# Antibody mutations against a DUF3489 domain-containing protein

The target is a DUF3489 domain-containing protein from Hyphomicrobiales.

Target sequence: MPKFTRHQSKTKSLSRKSGGPSLTKTDGLLKLLARPGGATIDELAKAAGWQLHSVRGFLAGHVRKKLGLSLSSEKAPGSDRRYSIK

Starting antibody Fv: VH: QVQLVQSGAEVKKPGASVKVSCKASGYTSTVYKMHWVRQAPGQGLEWMGETFSILNKITYNEKFKGKATMTRDTSTSTAYMELSSLRSEDTAVYYCTIVYLSYPYETYWGQGTLVTVSS VL: DIVMTQTPLSLSVTPGQPASISCRSSQSFVNSNGNTFLEWYLQKPGQSPKLLIYKVSNRASGVPDRFSGSGSGTGFTLKISRVEAEDVGVYYCFQSGKSSATFGGGTKLEIK

Every structure and effect described here is a computed prediction, and none comes from measurement.

## Heavy-chain loops and the Lys66–Leu69 segment

Carrying H:Lys57Asn, the binder is predicted to bind about as well as the parent sequence, meaning the best design so far. (H: and L: mark the antibody's heavy and light chains, each numbered sequentially; target residues have no prefix.) In CDR-H2, the lysine only grazes Lys86, and asparagine finds no steady partner. The pose shifts and H:Ser102 loses its hydrogen bond to Asp27, with no evident net cost. The mutation is not kept.

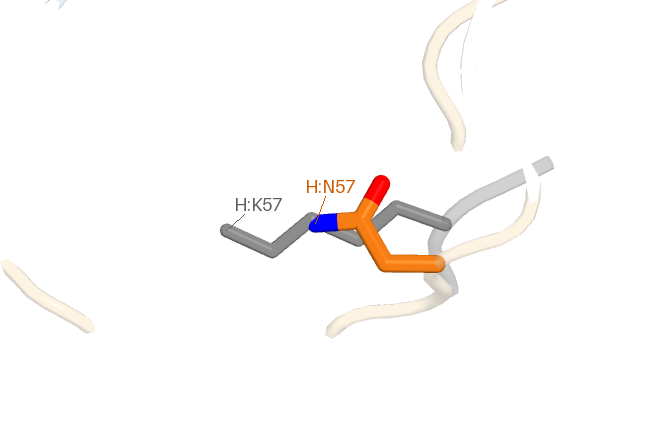
H:Lys57Asn, with the old binder laid onto the new pose and no target residue near enough to draw; close-ups show old side chains in gray, new ones in orange and target residues in blue. The close-ups each come from a single predicted structure, whose polar contacts are dashed; the text counts only contacts that most of the models share.

The H:Tyr103Ile mutation in CDR-H3 leaves predicted affinity about the same. Tyrosine brushes Lys66, whereas isoleucine packs against it. A lysine's hydrocarbon stem can accept a nonpolar neighbor, but this closer contact brings no clear gain, and tyrosine stays.

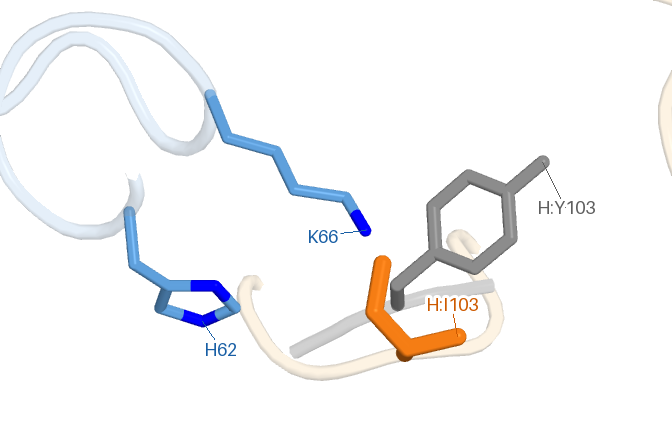
H:Tyr103Ile with target His62 and Lys66.

Our model estimates that H:Leu101Tyr diminishes binding. This CDR-H3 leucine rests on Leu69, a natural pairing of aliphatic side chains. Tyrosine lies against Leu67 instead, suggesting that its long, flat ring cannot use the same space. Leucine is retained.

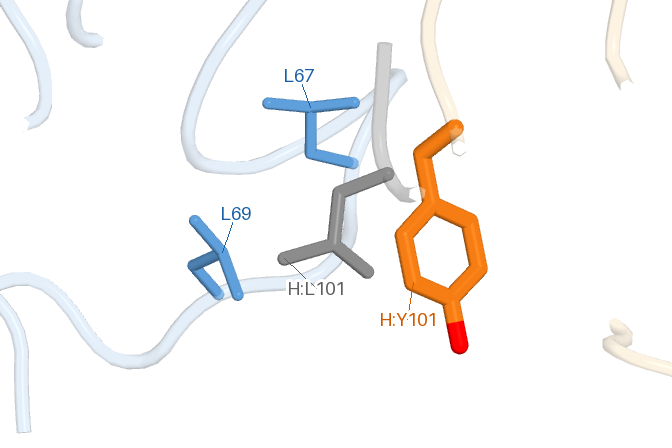
H:Leu101Tyr with target Leu67 and Leu69.

With L:Asn33Gln in CDR-L1, the binder is essentially unchanged in predicted binding. Asparagine packs against Arg64 and hydrogen-bonds to the backbone of Leu69. Glutamine, one carbon longer, keeps the packing but loses the bond, which therefore seems dispensable here. The parent sequence stands.

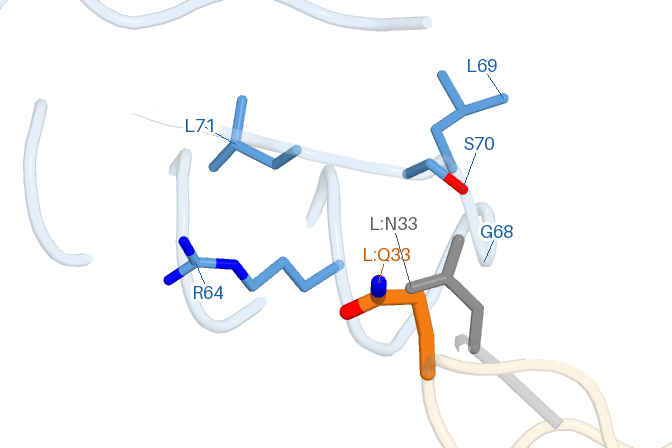
L:Asn33Gln with target Arg64, Gly68, Leu69, Ser70 and Leu71.

The H:Leu101Trp mutation compromises predicted affinity. Like tyrosine, tryptophan trades Leu69 for Leu67. The pose also moves, breaking the bond from H:Ser102 to Asp27 and separating L:Phe37 from Gly68. Both aromatic results point to a site that prefers leucine's size and shape, so leucine stays.

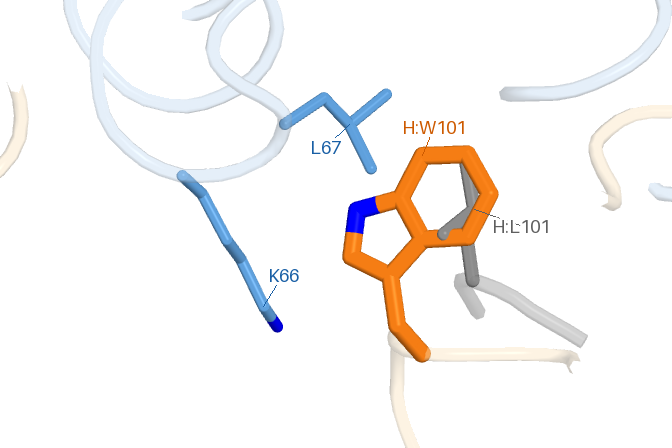
H:Leu101Trp with target Lys66 and Leu67, the old binder laid onto the new pose.

## The Asp27–Ala34 helix and the loop around Gly68

Our model estimates that H:Ile54Tyr sharply diminishes binding. The CDR-H2 isoleucine sits against Leu30, Lys31 and Ala34 on one face of a helix. The mutant yields no reliable pose, so its contacts cannot be read. A bulky ring may simply not fit this close to the helix, and the mutation is dropped.

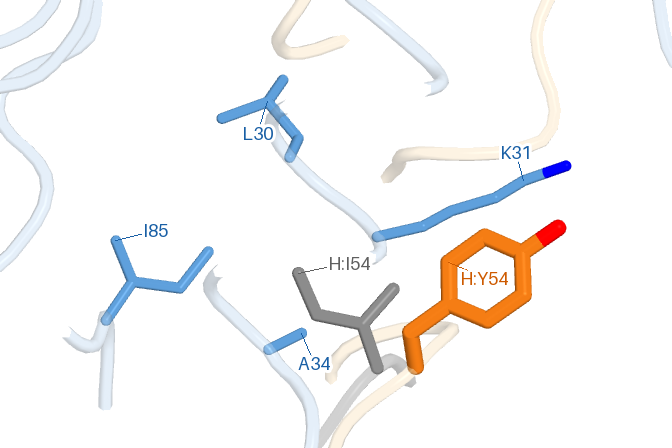
H:Ile54Tyr with target Leu30, Lys31, Ala34 and Ile85.

Carrying L:Asn33Tyr, the binder is predicted to be on a par with the parent sequence. Tyrosine keeps the Arg64 contact, adds Lys65 and Gly68, and hydrogen-bonds to the backbone of Leu71 in place of Leu69. The position appears roomy and tolerant, but touching more of the target does not ensure a better design. Asparagine remains.

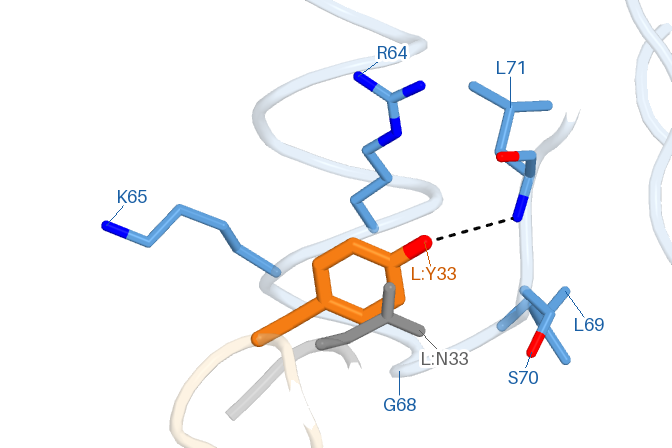
L:Asn33Tyr with target Arg64, Lys65, Gly68, Leu69, Ser70 and Leu71.

The H:Ser102Gly mutation is predicted to weaken affinity. Serine's hydroxyl bonds to Asp27, while glycine merely skims Leu67. In the shifted pose, H:Leu55 gains Ile85 but H:Leu101 leaves Leu69. Since the H:Lys57Asn mutant loses the same Asp27 bond without penalty, the lost packing or a more flexible CDR-H3 may matter more. Serine is kept.

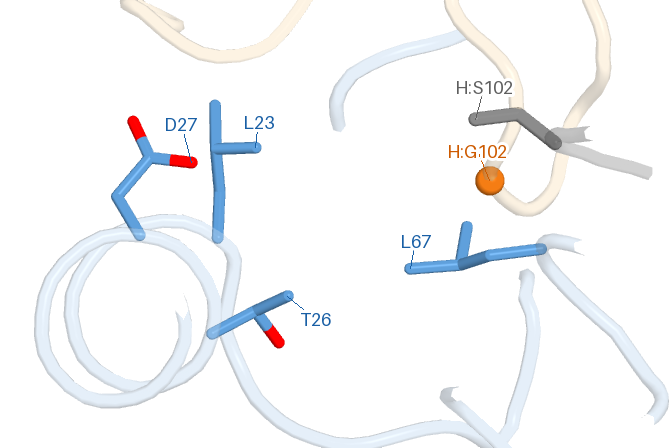
H:Ser102Gly with target Leu23, Thr26, Asp27 and Leu67.

Our model estimates that L:Asn31Asp boosts binding. Both side chains make only glancing contact with Gly68 from CDR-L1, so the contacts do not explain the gain. Electrostatics is a possible reason: aspartate adds negative charge, with little change in shape, near a stretch bearing Arg64, Lys65 and Lys66. This mutant becomes the parent sequence.

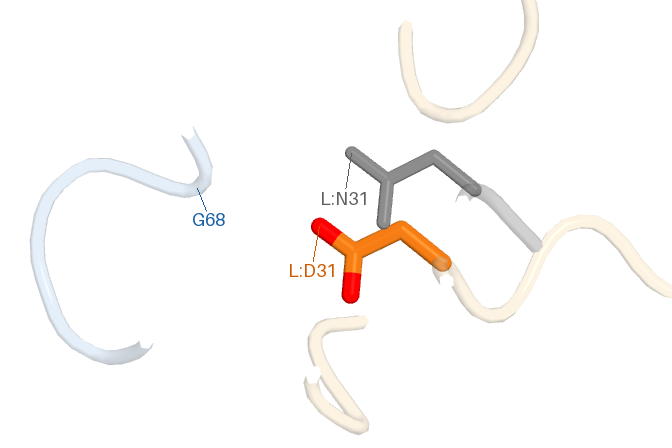
L:Asn31Asp with target Gly68.

With H:Thr30Gly in CDR-H1, predicted binding is impaired relative to the new parent sequence. Threonine hydrogen-bonds to Lys31, whereas glycine just grazes Asp27. The neighboring H:Ser29 gives up its bond to Asp27 and binds Lys31 through its backbone. That seems a poor substitute for a pair of hydroxyls serving both charged residues, and threonine stays.

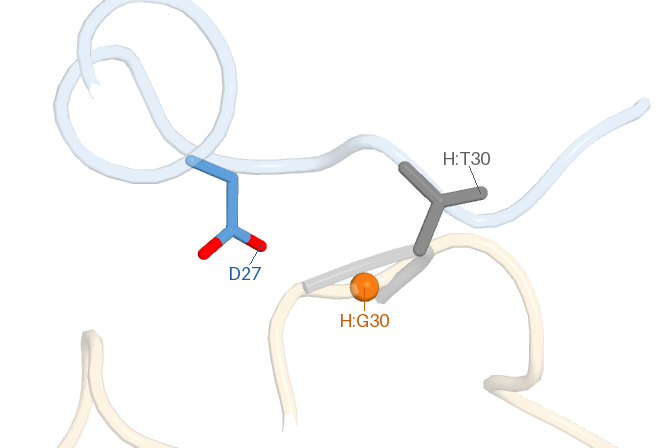
H:Thr30Gly with target Asp27, the old binder laid onto the new pose.

The H:Ser29Thr/H:Lys33Thr/H:Leu55Met combination severely compromises predicted affinity. In the parent sequence, H:Ser29 bonds to Asp27, H:Lys33 has no stable target contact, and H:Leu55 lies against Ala34 and Lys86. The mutant cannot be placed on the target with confidence. Two of these substitutions look conservative, but the loss cannot be assigned to any one of the three, and none is kept.

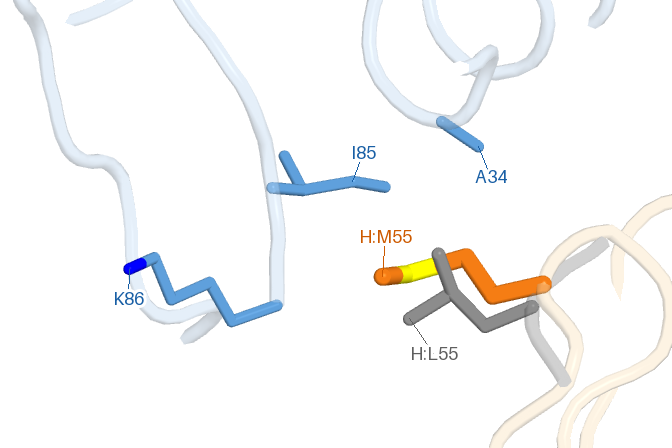
H:Leu55Met with target Ala34, Ile85 and Lys86, the mutant laid onto the earlier design's pose.

## The surface spanning Leu23, Leu30 and His62

Our model estimates that H:Lys33Arg/H:Tyr103Thr/L:Phe37Ser strengthens binding. The new residues themselves touch little. H:Arg33 and H:Thr103 brush Leu69 and Leu23, respectively, where their predecessors have no steady contact, and L:Ser37 gives up phenylalanine's packing on Gly68.

The larger changes are nearby. As the pose shifts, H:Leu101 gains packing on Leu30 and a backbone hydrogen bond to His62, while H:Ser102 settles against Leu23. Removing two aromatic rings may let CDR-H3 seat better, although this mutant cannot separate the three contributions. All three are carried forward.

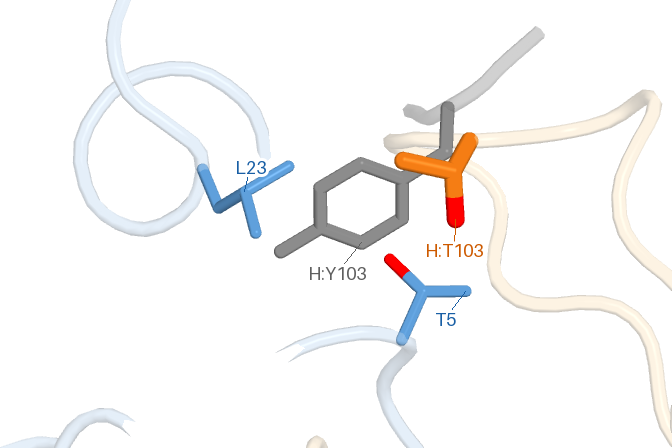
H:Tyr103Thr with target Thr5 and Leu23, the old binder laid onto the new pose.

Carrying H:Phe52Met/H:Pro104Met/L:Asn35Arg, the binder is predicted to be greatly impaired. H:Met52 preserves phenylalanine's contact with Leu69, but H:Met104 keeps only Lys66 of proline's partners, losing Leu67. L:Arg35 replaces asparagine's bonds to the Arg64 and Lys65 backbone with bonds to the Lys66 and Leu67 backbone, and packs along Lys65 to Leu67.

The pose moves, adding bonds from H:Ser102 to Asp27 and from L:Asn33 to Arg64, while H:Leu55 swaps Ala34 for Ile85. H:Leu101, however, loses both Leu30 and His62. That loss, or extra positive charge beside two lysines, could outweigh the gains. The set is discarded with no single cause identified.

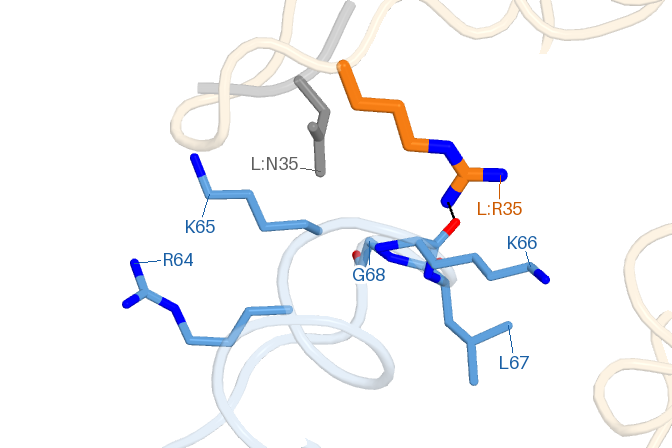
L:Asn35Arg with target Arg64, Lys65, Lys66, Leu67 and Gly68.

The H:Ile54Leu mutation boosts predicted affinity. Isoleucine here contacts Leu30, Ala34 and Ile85, whereas leucine contacts Leu30, Lys31 and Ala34. With a shift in pose, H:Leu55 leaves Lys86 and takes over Ile85. Leucine has the same volume as isoleucine but branches farther from the backbone, which may fit the helix better without tyrosine's bulk. The mutation joins the parent sequence.

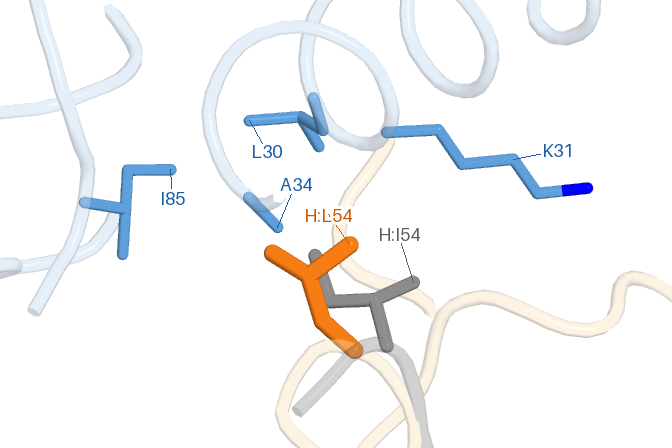
H:Ile54Leu with target Leu30, Lys31, Ala34 and Ile85, the old binder laid onto the new pose.

## CDR-H3 and its neighbors

Our model estimates that H:Thr103Asp/H:Glu106Leu/L:Ser32His greatly diminishes binding. The light touches of H:Thr103 on Leu23 and L:Ser32 on Ser70 disappear, and H:106 has no steady contact in either form. The damage seems indirect: the pose shifts, H:Tyr27 leaves Leu23, H:Tyr105 leaves Lys66, and L:Asn33 loses its bond to the Leu69 backbone. Adding an aspartate is evidently no guarantee against this basic target, though this mutant also removes a glutamate. None of the three is retained.

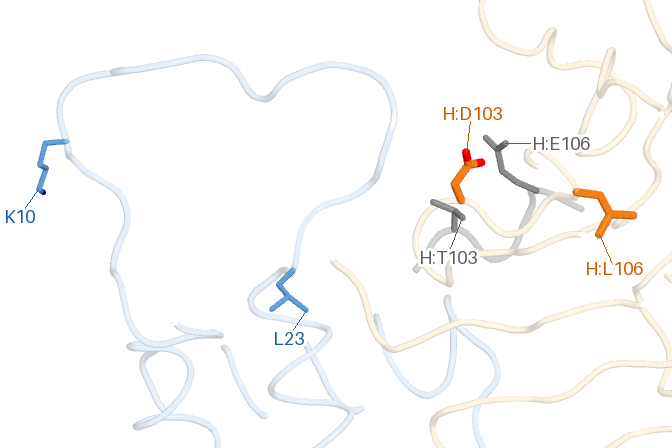
H:Thr103Asp and H:Glu106Leu with target Lys10 and Leu23.

With H:Tyr27Asn/H:Ser29Tyr/H:Leu101Ser, predicted binding falls far below that of the parent sequence. H:Asn27 abandons Leu23 and only skims Gln8, and H:Tyr29 has nothing to replace the Asp27 bond. H:Ser101 bonds to the Leu67 backbone and touches Gly68, in place of leucine's packing on Leu30 and Leu67 and its backbone bond to His62. The antibody adopts a different pose, plausibly because several anchors vanish together. The parent sequence stands.

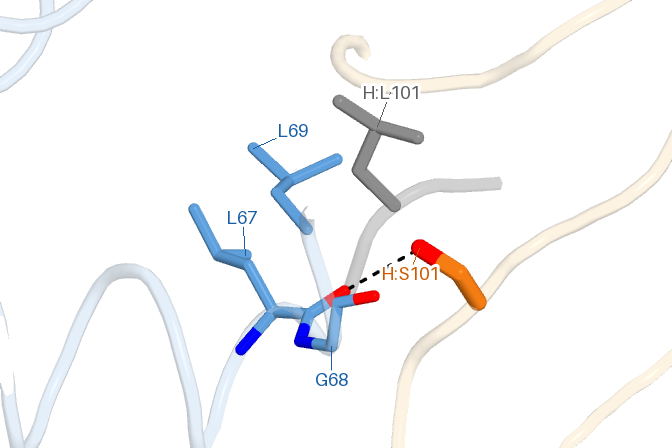
H:Leu101Ser with target Leu67, Gly68 and Leu69, the old binder laid onto the new pose.

The H:Pro104Val mutation strongly compromises predicted affinity. Proline nestles against His62, Lys66 and Leu67, while valine reaches only Lys66, as methionine does in the earlier triple mutant. Both replacements are nonpolar, so hydrophobicity alone seems insufficient. Proline's ring probably supplies a close fit while also restraining the loop, and it is kept.

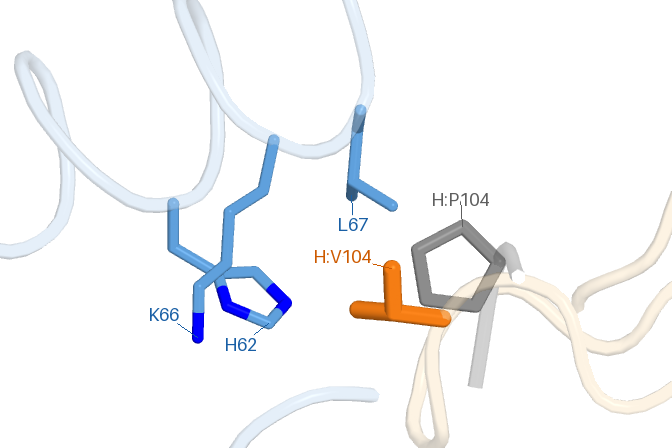
H:Pro104Val with target His62, Lys66 and Leu67.

Our model estimates that H:Thr103Tyr, which restores the starting residue, diminishes binding. Threonine lightly touches Leu23, whereas tyrosine packs against Lys66, and in the shifted pose H:Ser102 loses Leu23. Contact with Lys66 need not be harmful, since isoleucine makes it at no cost in the starting design. More likely, the small threonine helps the present loop sit against Leu23. This reversion supports its share in the earlier triple mutant's gain, and threonine stays.

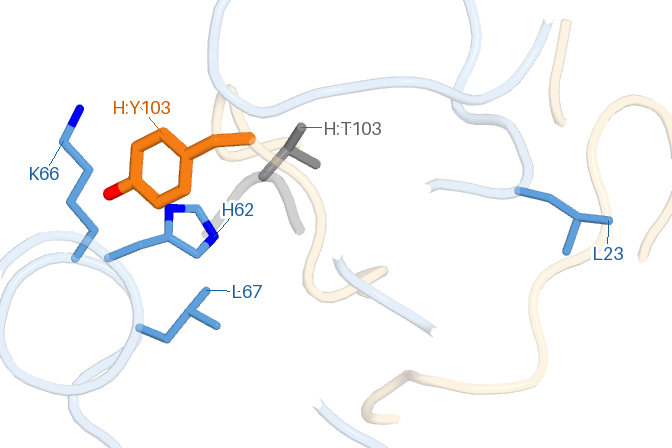
H:Thr103Tyr with target Leu23, His62, Lys66 and Leu67.

## The whole interface

The best design overall carries H:Lys33Arg/H:Ile54Leu/H:Tyr103Thr/L:Asn31Asp/L:Phe37Ser. It is predicted to bind far better than the starting antibody, with a confidently modelled interface.

Final sequence: VH: QVQLVQSGAEVKKPGASVKVSCKASGYTSTVYRMHWVRQAPGQGLEWMGETFSLLNKITYNEKFKGKATMTRDTSTSTAYMELSSLRSEDTAVYYCTIVYLSTPYETYWGQGTLVTVSS VL: DIVMTQTPLSLSVTPGQPASISCRSSQSFVDSNGNTSLEWYLQKPGQSPKLLIYKVSNRASGVPDRFSGSGSGTGFTLKISRVEAEDVGVYYCFQSGKSSATFGGGTKLEIK

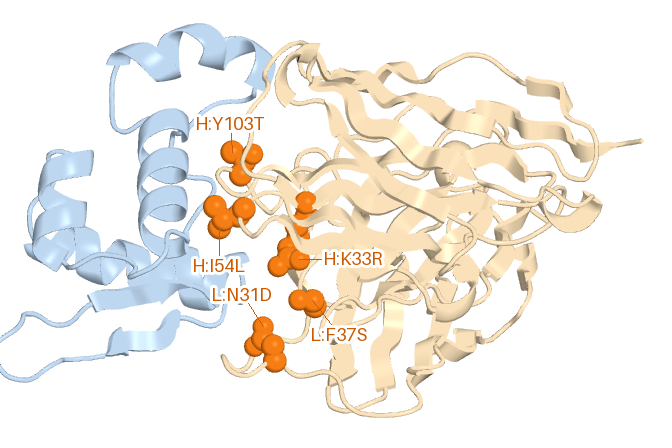
The final complex, with the target in pale blue, the binder in pale orange and side chains that differ from the start as orange spheres.

The predictions favor a nonpolar core of modest-sized side chains. Leucine at H:54 fits Leu30, Lys31 and Ala34, leucine at H:101 bridges Leu30 and Leu67 while its backbone bonds to His62, and proline at H:104 fits His62, Lys66 and Leu67. Around them, H:Tyr27 and H:Ser102 cover Leu23, H:Val31 lies along the Asp27–Lys31 face, H:Phe52 meets Leu69, H:Leu55 meets Ile85 and H:Tyr105 meets Lys66, though most of these are not tested singly.

At the polar edges, the models favor small hydroxyl side chains at H:29 and H:30 for Asp27 and Lys31, threonine over tyrosine at H:103, and aspartate at L:31 near the basic stretch. L:Asn33, L:Asn35 and L:Lys55 hydrogen-bond to the backbone in and around that stretch, with L:33 tolerating larger residues. The predictions argue against aromatic rings at H:54 or H:101, glycine at H:30 or H:102, and replacing H:Pro104, and they give little reward for new contacts that come at the expense of the core's fit.